# Substitutions in a nanobody against a DUF721 protein

The binder covers a largely helical surface, with an adjoining loop and strand, on a DUF721 domain-containing protein from a Chloroflexota bacterium. The binder is a nanobody, and each chain is numbered sequentially. All complexes here are computer models, so every binding outcome is a prediction rather than a measurement.

Target: MRSVGAALPKALTSLGIARRTREAQALWLWPQVVGEPVARETRALKLTGGTLLVTASSPALAHQLHLERGMLIARLNERIGVPAVREIRFRQSSA

Starting nanobody: QVQLQESGGGLVQAGGSLRLSCAASGNIDSDNGMGWYRQAPGKEREFVAAIFFEDARLYADSVKGRFTISRDNAKNTVYLQMNSLKPEDTAVYYCASDPASYWGQGTQVTVSS

This is the structural model for those sequences.
Amino acid sequence: MRSVGAALPKALTSLGIARRTREAQALWLWPQVVGEPVARETRALKLTGGTLLVTASSPALAHQLHLERGMLIARLNERIGVPAVREIRFRQSSA
Amino acid sequence: QVQLQESGGGLVQAGGSLRLSCAASGNIDSDNGMGWYRQAPGKEREFVAAIFFEDARLYADSVKGRFTISRDNAKNTVYLQMNSLKPEDTAVYYCASDPASYWGQGTQVTVSS
Repeated sequence: MRSVGAALPKALTSLGIARRTREAQALWLWPQVVGEPVARETRALKLTGGTLLVTASSPALAHQLHLERGMLIARLNERIGVPAVREIRFRQSSA
Repeated sequence: QVQLQESGGGLVQAGGSLRLSCAASGNIDSDNGMGWYRQAPGKEREFVAAIFFEDARLYADSVKGRFTISRDNAKNTVYLQMNSLKPEDTAVYYCASDPASYWGQGTQVTVSS
């Protein structure tokens, strides 16, 4: 897929915007995927290279969500419409 | 740090229109965008629409074609134009920026049949 002349920078820019948009979509969809009680106790920070970084308010919650990560990944990707999320890393929030 | 203030909610008859505004204070130069969720009594919070870098937009399927999200960067304000409103659009609408971090207080939208 090669464009001639000035069109190549626009094509690359459009691909970068689309990728960043899908990455942002994962963050916006996280609360609906996990549900309201968990949504208030977690924060999806960024999706980079297929890895979604999520903080949780406690180590117990982080562990529980880690056990469920396959289901969470599937639900996110279903709503995004592409396999944008490949892995989720859970961390406890810093004060 | 960002503070968000919604306005423009109210009571409207089915088929009507409303425009919600969300004014942001502080730096909203986030790549994660600004947008809206809604929550009706007894239901989970639902994504509605978001506007991102370079004005890319995302809509929930339930509002596509009826709602339009837009932004005025000079005013640090995001708008949600809601047309062809239905009773099922009744909810508290929340503005968000960096959706995990900054949320407004909400504005009630009630659509009567």

At the outset, the target's Trp28 meets residues from the nanobody's framework and all three CDR loops. Around it, the target's Arg20, Glu36 and Arg43 form salt bridges with the binder. Each candidate is compared with the parent sequence, the best design so far.

## 1. Phenylalanine in place of Ala56

Ala56, in CDR2, only grazes the target's Ile17 and Thr21. With phenylalanine, computed binding goes down. The ring packs against both residues, but binder Asn32 loses the target's Leu27, so the added bulk may disturb the fit elsewhere.

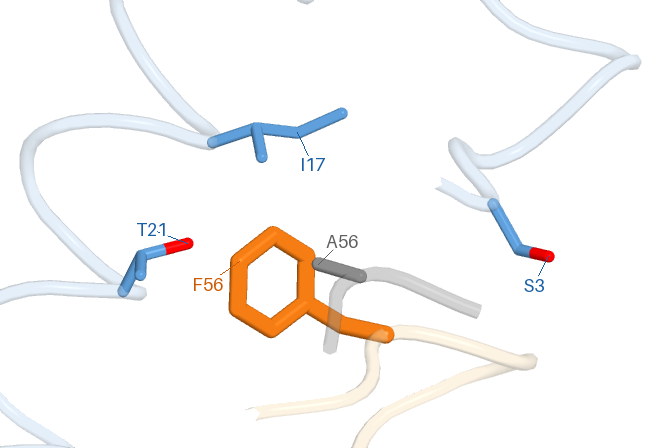
Phenylalanine in place of Ala56 near target Ser3, Ile17 and Thr21, with the old side chain gray, the new one orange and target residues blue. Here and below, any dashes link polar atoms that lie close in one sampled model; the discussion ignores those that don't recur across predictions.

## 2. Serine in place of Ala56

Serine adds a hydroxyl to the same alanine beside the target's Ile17 and Thr21. Predicted binding is about unchanged, and the parent stays. Ser56 brushes the target's Thr21 and Gln25, while gains and losses elsewhere seem to cancel. A small side chain is apparently tolerated here, polar or not.

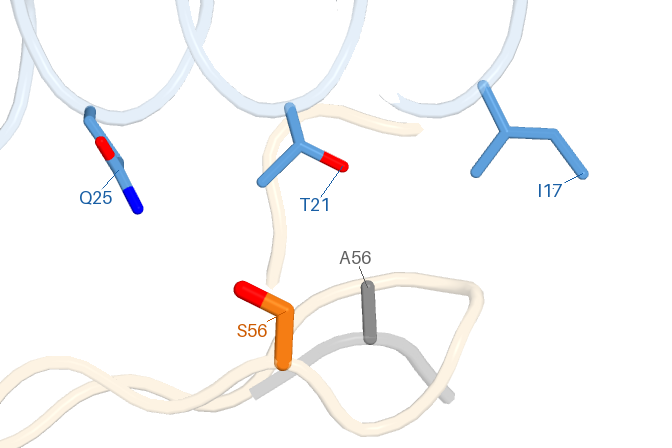
Serine in place of Ala56, with target Ile17, Thr21 and Gln25.

## 3. Phenylalanine in place of Ala96

Ala96, in CDR3, rests against the target's Trp28. This candidate is expected to be a weaker binder. No reliable binding pose emerges, perhaps because a ring needs space that the tryptophan occupies.

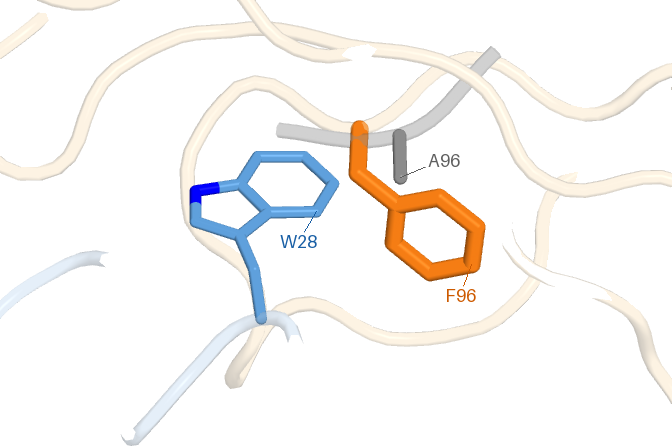
Phenylalanine in place of Ala96, with target Trp28.

## 4. Glutamate in place of Ala100

Ala100, in CDR3, packs against the target's Arg43. The candidate is predicted to bind worse. Glutamate forms a salt bridge with that arginine, but the pose shifts: binder Tyr37 loses its hydrogen bond to the target's Trp28 backbone and its contact with Pro31, and binder Asn32 leaves Leu27. The charge pair probably does not repay those losses.

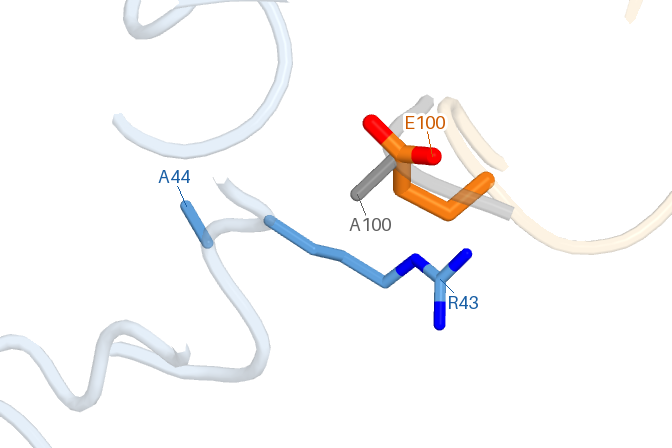
Glutamate in place of Ala100, with target Arg43 and Ala44.

## 5. Proline in place of Ala56

Proline replaces the CDR2 alanine that skims the target's Ile17 and Thr21. The substitution is expected to hurt. Pro56 makes no lasting contact, and binder Phe53 comes away from the target's Arg20. Proline's constrained backbone may reshape the loop in a way that alanine and serine do not.

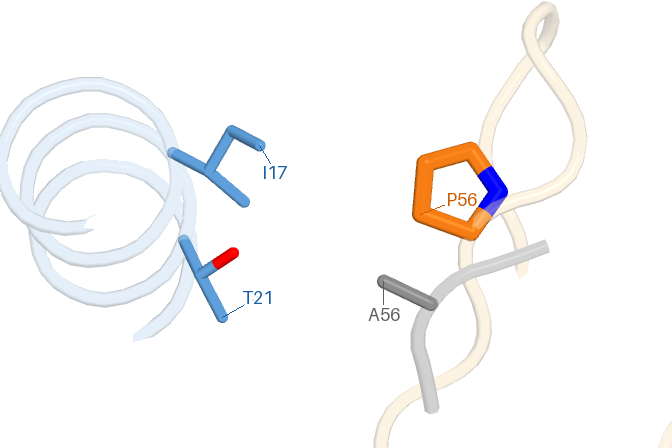
Proline in place of Ala56, with target Ile17 and Thr21.

## 6. Proline in place of Gly35

Gly35, at the end of CDR1, makes faint contact with the target's Trp28. Computed binding goes down sharply, and the complex has no dependable pose. Proline may both crowd the tryptophan and distort the binder's backbone.

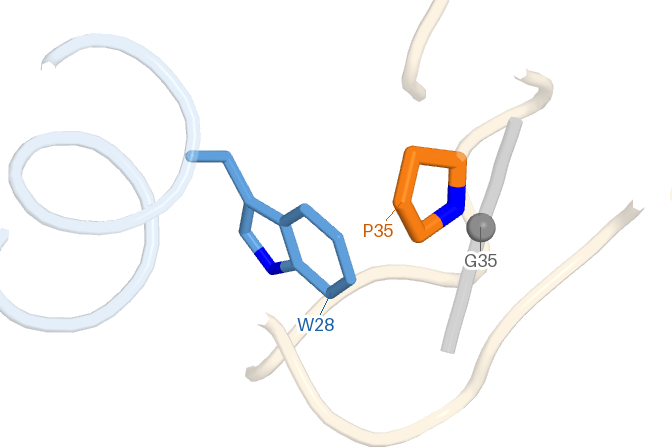
Proline in place of Gly35, with target Trp28.

## 7. Tyrosine in place of Gly35

An aromatic ring now replaces the glycine bordering the target's Trp28. Predicted binding is much weaker. Again no convincing pose forms, which suggests that Gly35 marks a tight clearance with little room to fill.

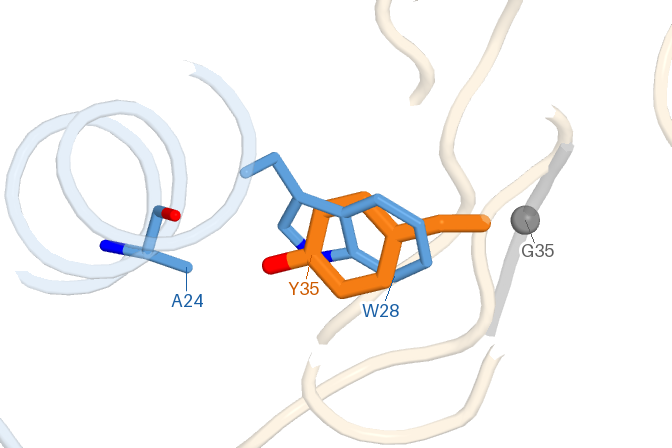
Tyrosine in place of Gly35, laid onto the parent's pose, with target Ala24 and Trp28.

## 8. Tryptophan in place of Ala50

Ala50, in CDR2, lies against the target's Trp28. The candidate is expected to be a far weaker binder. Its placement on the target becomes uncertain, plausibly because this close contact suits only something small and nonpolar.

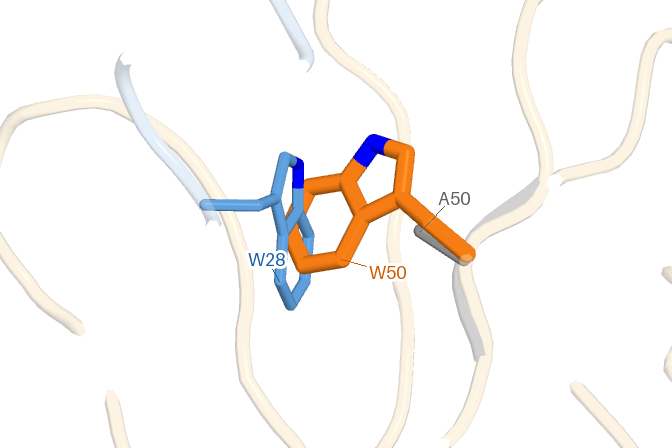
Tryptophan in place of Ala50, laid onto the parent's pose, with target Trp28.

## 9. Glycine in place of Pro99

Pro99, in CDR3, packs against the target's Leu27 and Trp28. Computed binding goes up greatly, and this candidate becomes the parent sequence.

Gly99 has only glancing contact with the target's Leu27, Trp28 and Ala44, so the gain seems to arise elsewhere. Binder Tyr37 trades packing on Trp28 for packing on Gln32 and a hydrogen bond to its backbone. Binder Glu44 gains a hydrogen bond to the target's Glu36 backbone. A slimmer, more flexible CDR3 may let the framework settle more closely.

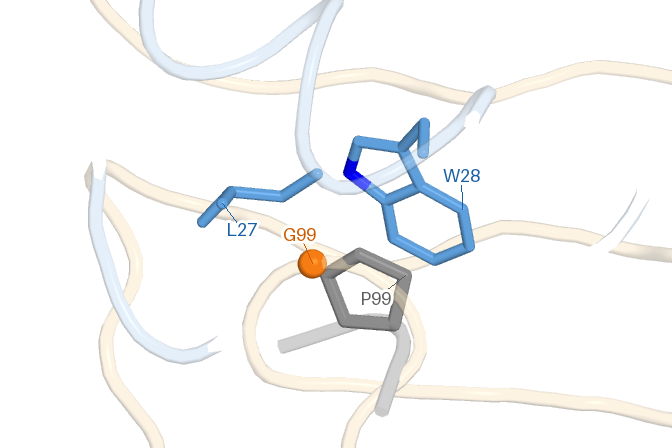
Glycine in place of Pro99, with target Leu27 and Trp28.

## 10. Serine in place of Gly33

Gly33, in CDR1, lightly touches the target's Trp28. With serine, the nanobody is predicted to bind much worse. Ser33 packs on and hydrogen bonds to Trp28, but binder Asn32 loses its backbone hydrogen bond to that residue. Binder Tyr37 also loses the target's Pro31 and its bond to Gln32. The new contact probably displaces a better arrangement.

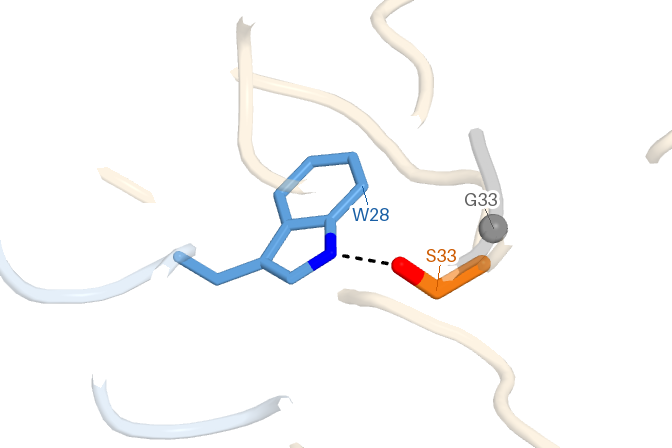
Serine in place of Gly33, with target Trp28.

## 11. Threonine in place of Asp31

Asp31, in CDR1, forms a salt bridge with the target's Arg20. Threonine is expected to hurt considerably. It finds no stable contact, and the framework's hydrogen bonds to the target's Gln32 and Glu36 backbones disappear. The charge pair likely helps hold the whole nanobody in position.

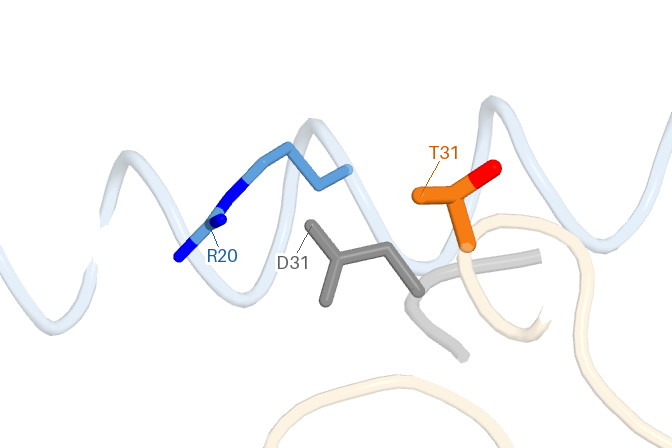
Threonine in place of Asp31, with target Arg20.

## 12. Phenylalanine in place of Ser101

In the parent, Ser101 of CDR3 packs against the target's Arg43. Predicted binding is stronger, and the substitution joins Gly99 in the parent sequence. Phe101 packs on the target's Arg43 and Leu45 and makes a backbone hydrogen bond to Arg43. The ring probably suits the nonpolar surface offered by the leucine and the arginine's long stem.

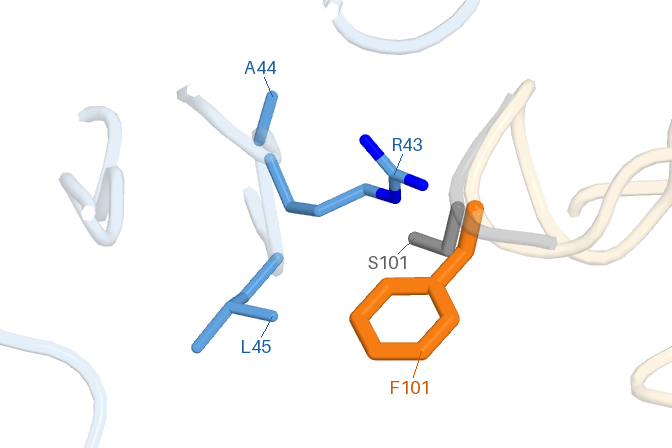
Phenylalanine in place of Ser101, with target Arg43, Ala44 and Leu45.

## 13. Aspartate in place of Asn32

Asn32, in CDR1, packs against the target's Leu27 and makes a backbone hydrogen bond to Trp28. Computed binding goes down steeply. Asp32 keeps the bond but loses Leu27, while binder Glu44 leaves the target's Glu36 and binder Phe52 leaves Trp28. A charge may sit poorly beside these hydrophobic residues.

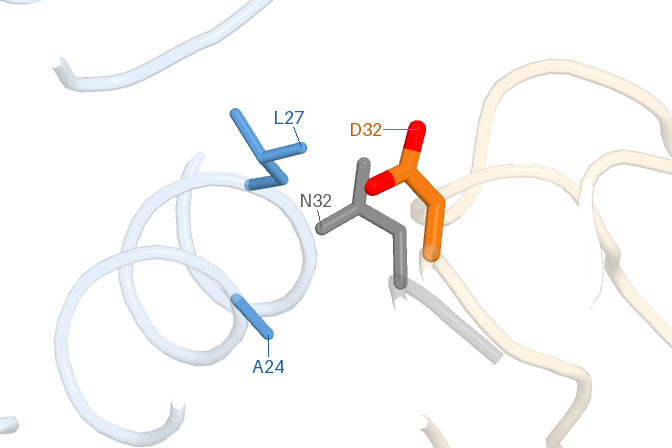
Aspartate in place of Asn32, with target Ala24 and Leu27.

## 14. Aspartate in place of Gly35

A short acidic side chain replaces the glycine next to the target's Trp28. The candidate is predicted to bind far worse. As with proline and tyrosine, no trustworthy pose results, so even a short side chain seems too much.

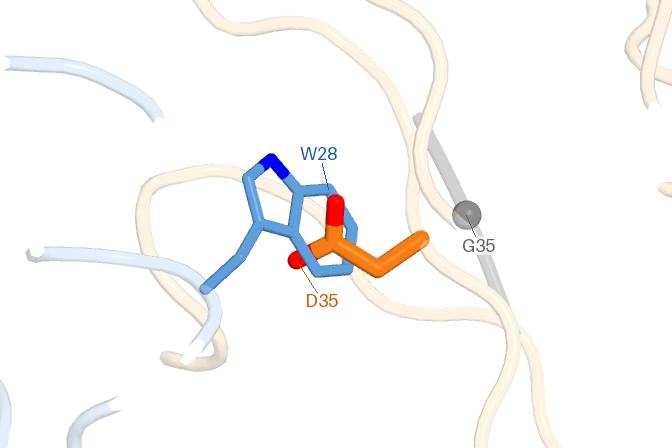
Aspartate in place of Gly35, laid onto the parent's pose, with target Trp28.

## 15. Aspartate in place of Ala50

Aspartate takes over from the CDR2 alanine that contacts the target's Trp28. Predicted binding is far weaker, with no well-defined pose. Both aspartate and tryptophan outsize alanine, and burying a charge probably adds to the cost.

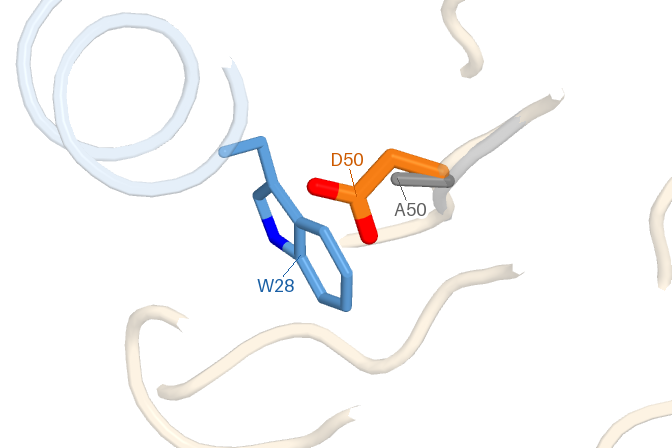
Aspartate in place of Ala50, laid onto the parent's pose, with target Trp28.

## 16. Tryptophan in place of Asn32

Tryptophan replaces the asparagine that meets the target's Leu27 and Trp28. This is expected to be a much weaker binder. Trp32 keeps both contacts and adds the target's Ala24, yet binder Glu44 again loses Glu36, and binder Phe52 loses Gln25. The local contacts do not explain the result, though bulk here, like charge, may unsettle the wider interface.

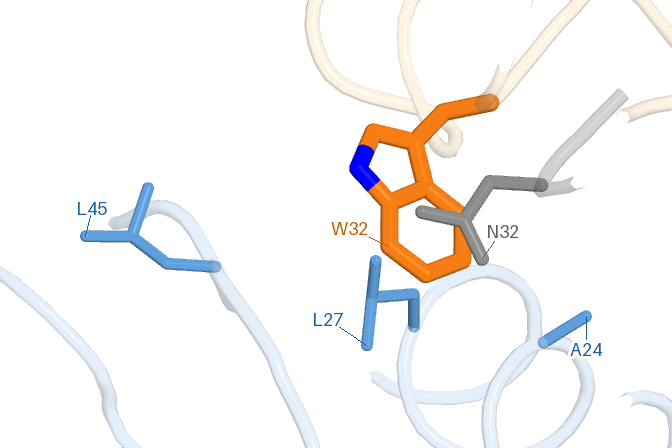
Tryptophan in place of Asn32, with target Ala24, Leu27 and Leu45.

## 17. Glutamine in place of Gly35

A flexible, neutral side chain replaces the glycine beside the target's Trp28. The substitution is expected to hurt badly, and once more no reliable pose appears. Four chemically different replacements behave alike, which points to a need for glycine's small size or backbone freedom.

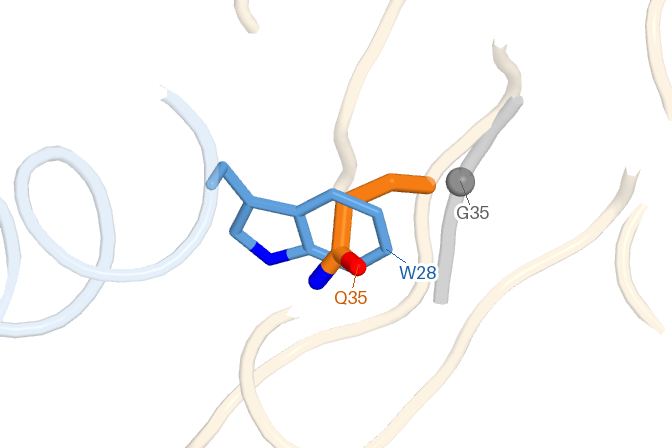
Glutamine in place of Gly35, laid onto the parent's pose, with target Trp28.

## The best design and what the target wants

The best design is candidate 12, with glycine in place of Pro99 and phenylalanine in place of Ser101. It is predicted to bind far better than the starting nanobody, and its modeled interface is confident.

Final nanobody: QVQLQESGGGLVQAGGSLRLSCAASGNIDSDNGMGWYRQAPGKEREFVAAIFFEDARLYADSVKGRFTISRDNAKNTVYLQMNSLKPEDTAVYYCASDGAFYWGQGTQVTVSS

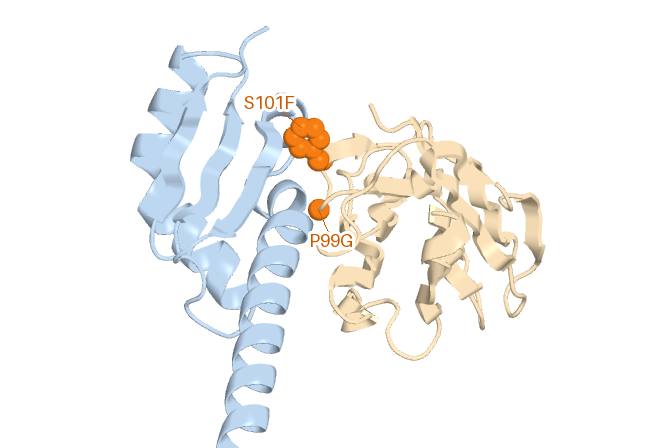
The whole final complex, with the target pale blue, the binder pale orange and the side chains that differ from the start as orange spheres.

The predictions favor a binder that leaves room for the target's Trp28. That means glycine at binder positions 33 and 35 and alanine at 50 and 96, with the aromatic Phe47 and Phe52 packing on the tryptophan. Glycine at 99 is favored over proline, apparently because it helps framework Tyr37 and Glu44 reach the target's backbone at Gln32 and Glu36.

Around that center, the predictions favor an acidic residue at binder position 31 for the target's Arg20, a compact neutral asparagine at 32 for Leu27, and an aromatic ring at 101 for Arg43 and Leu45. Position 56 accepts alanine or serine.

They disfavor larger side chains around the target's Trp28, added negative charge at binder positions 32, 35, 50 and 100, and proline at 35 or 56. A new contact appears worthwhile only when the rest of the interface stays in place.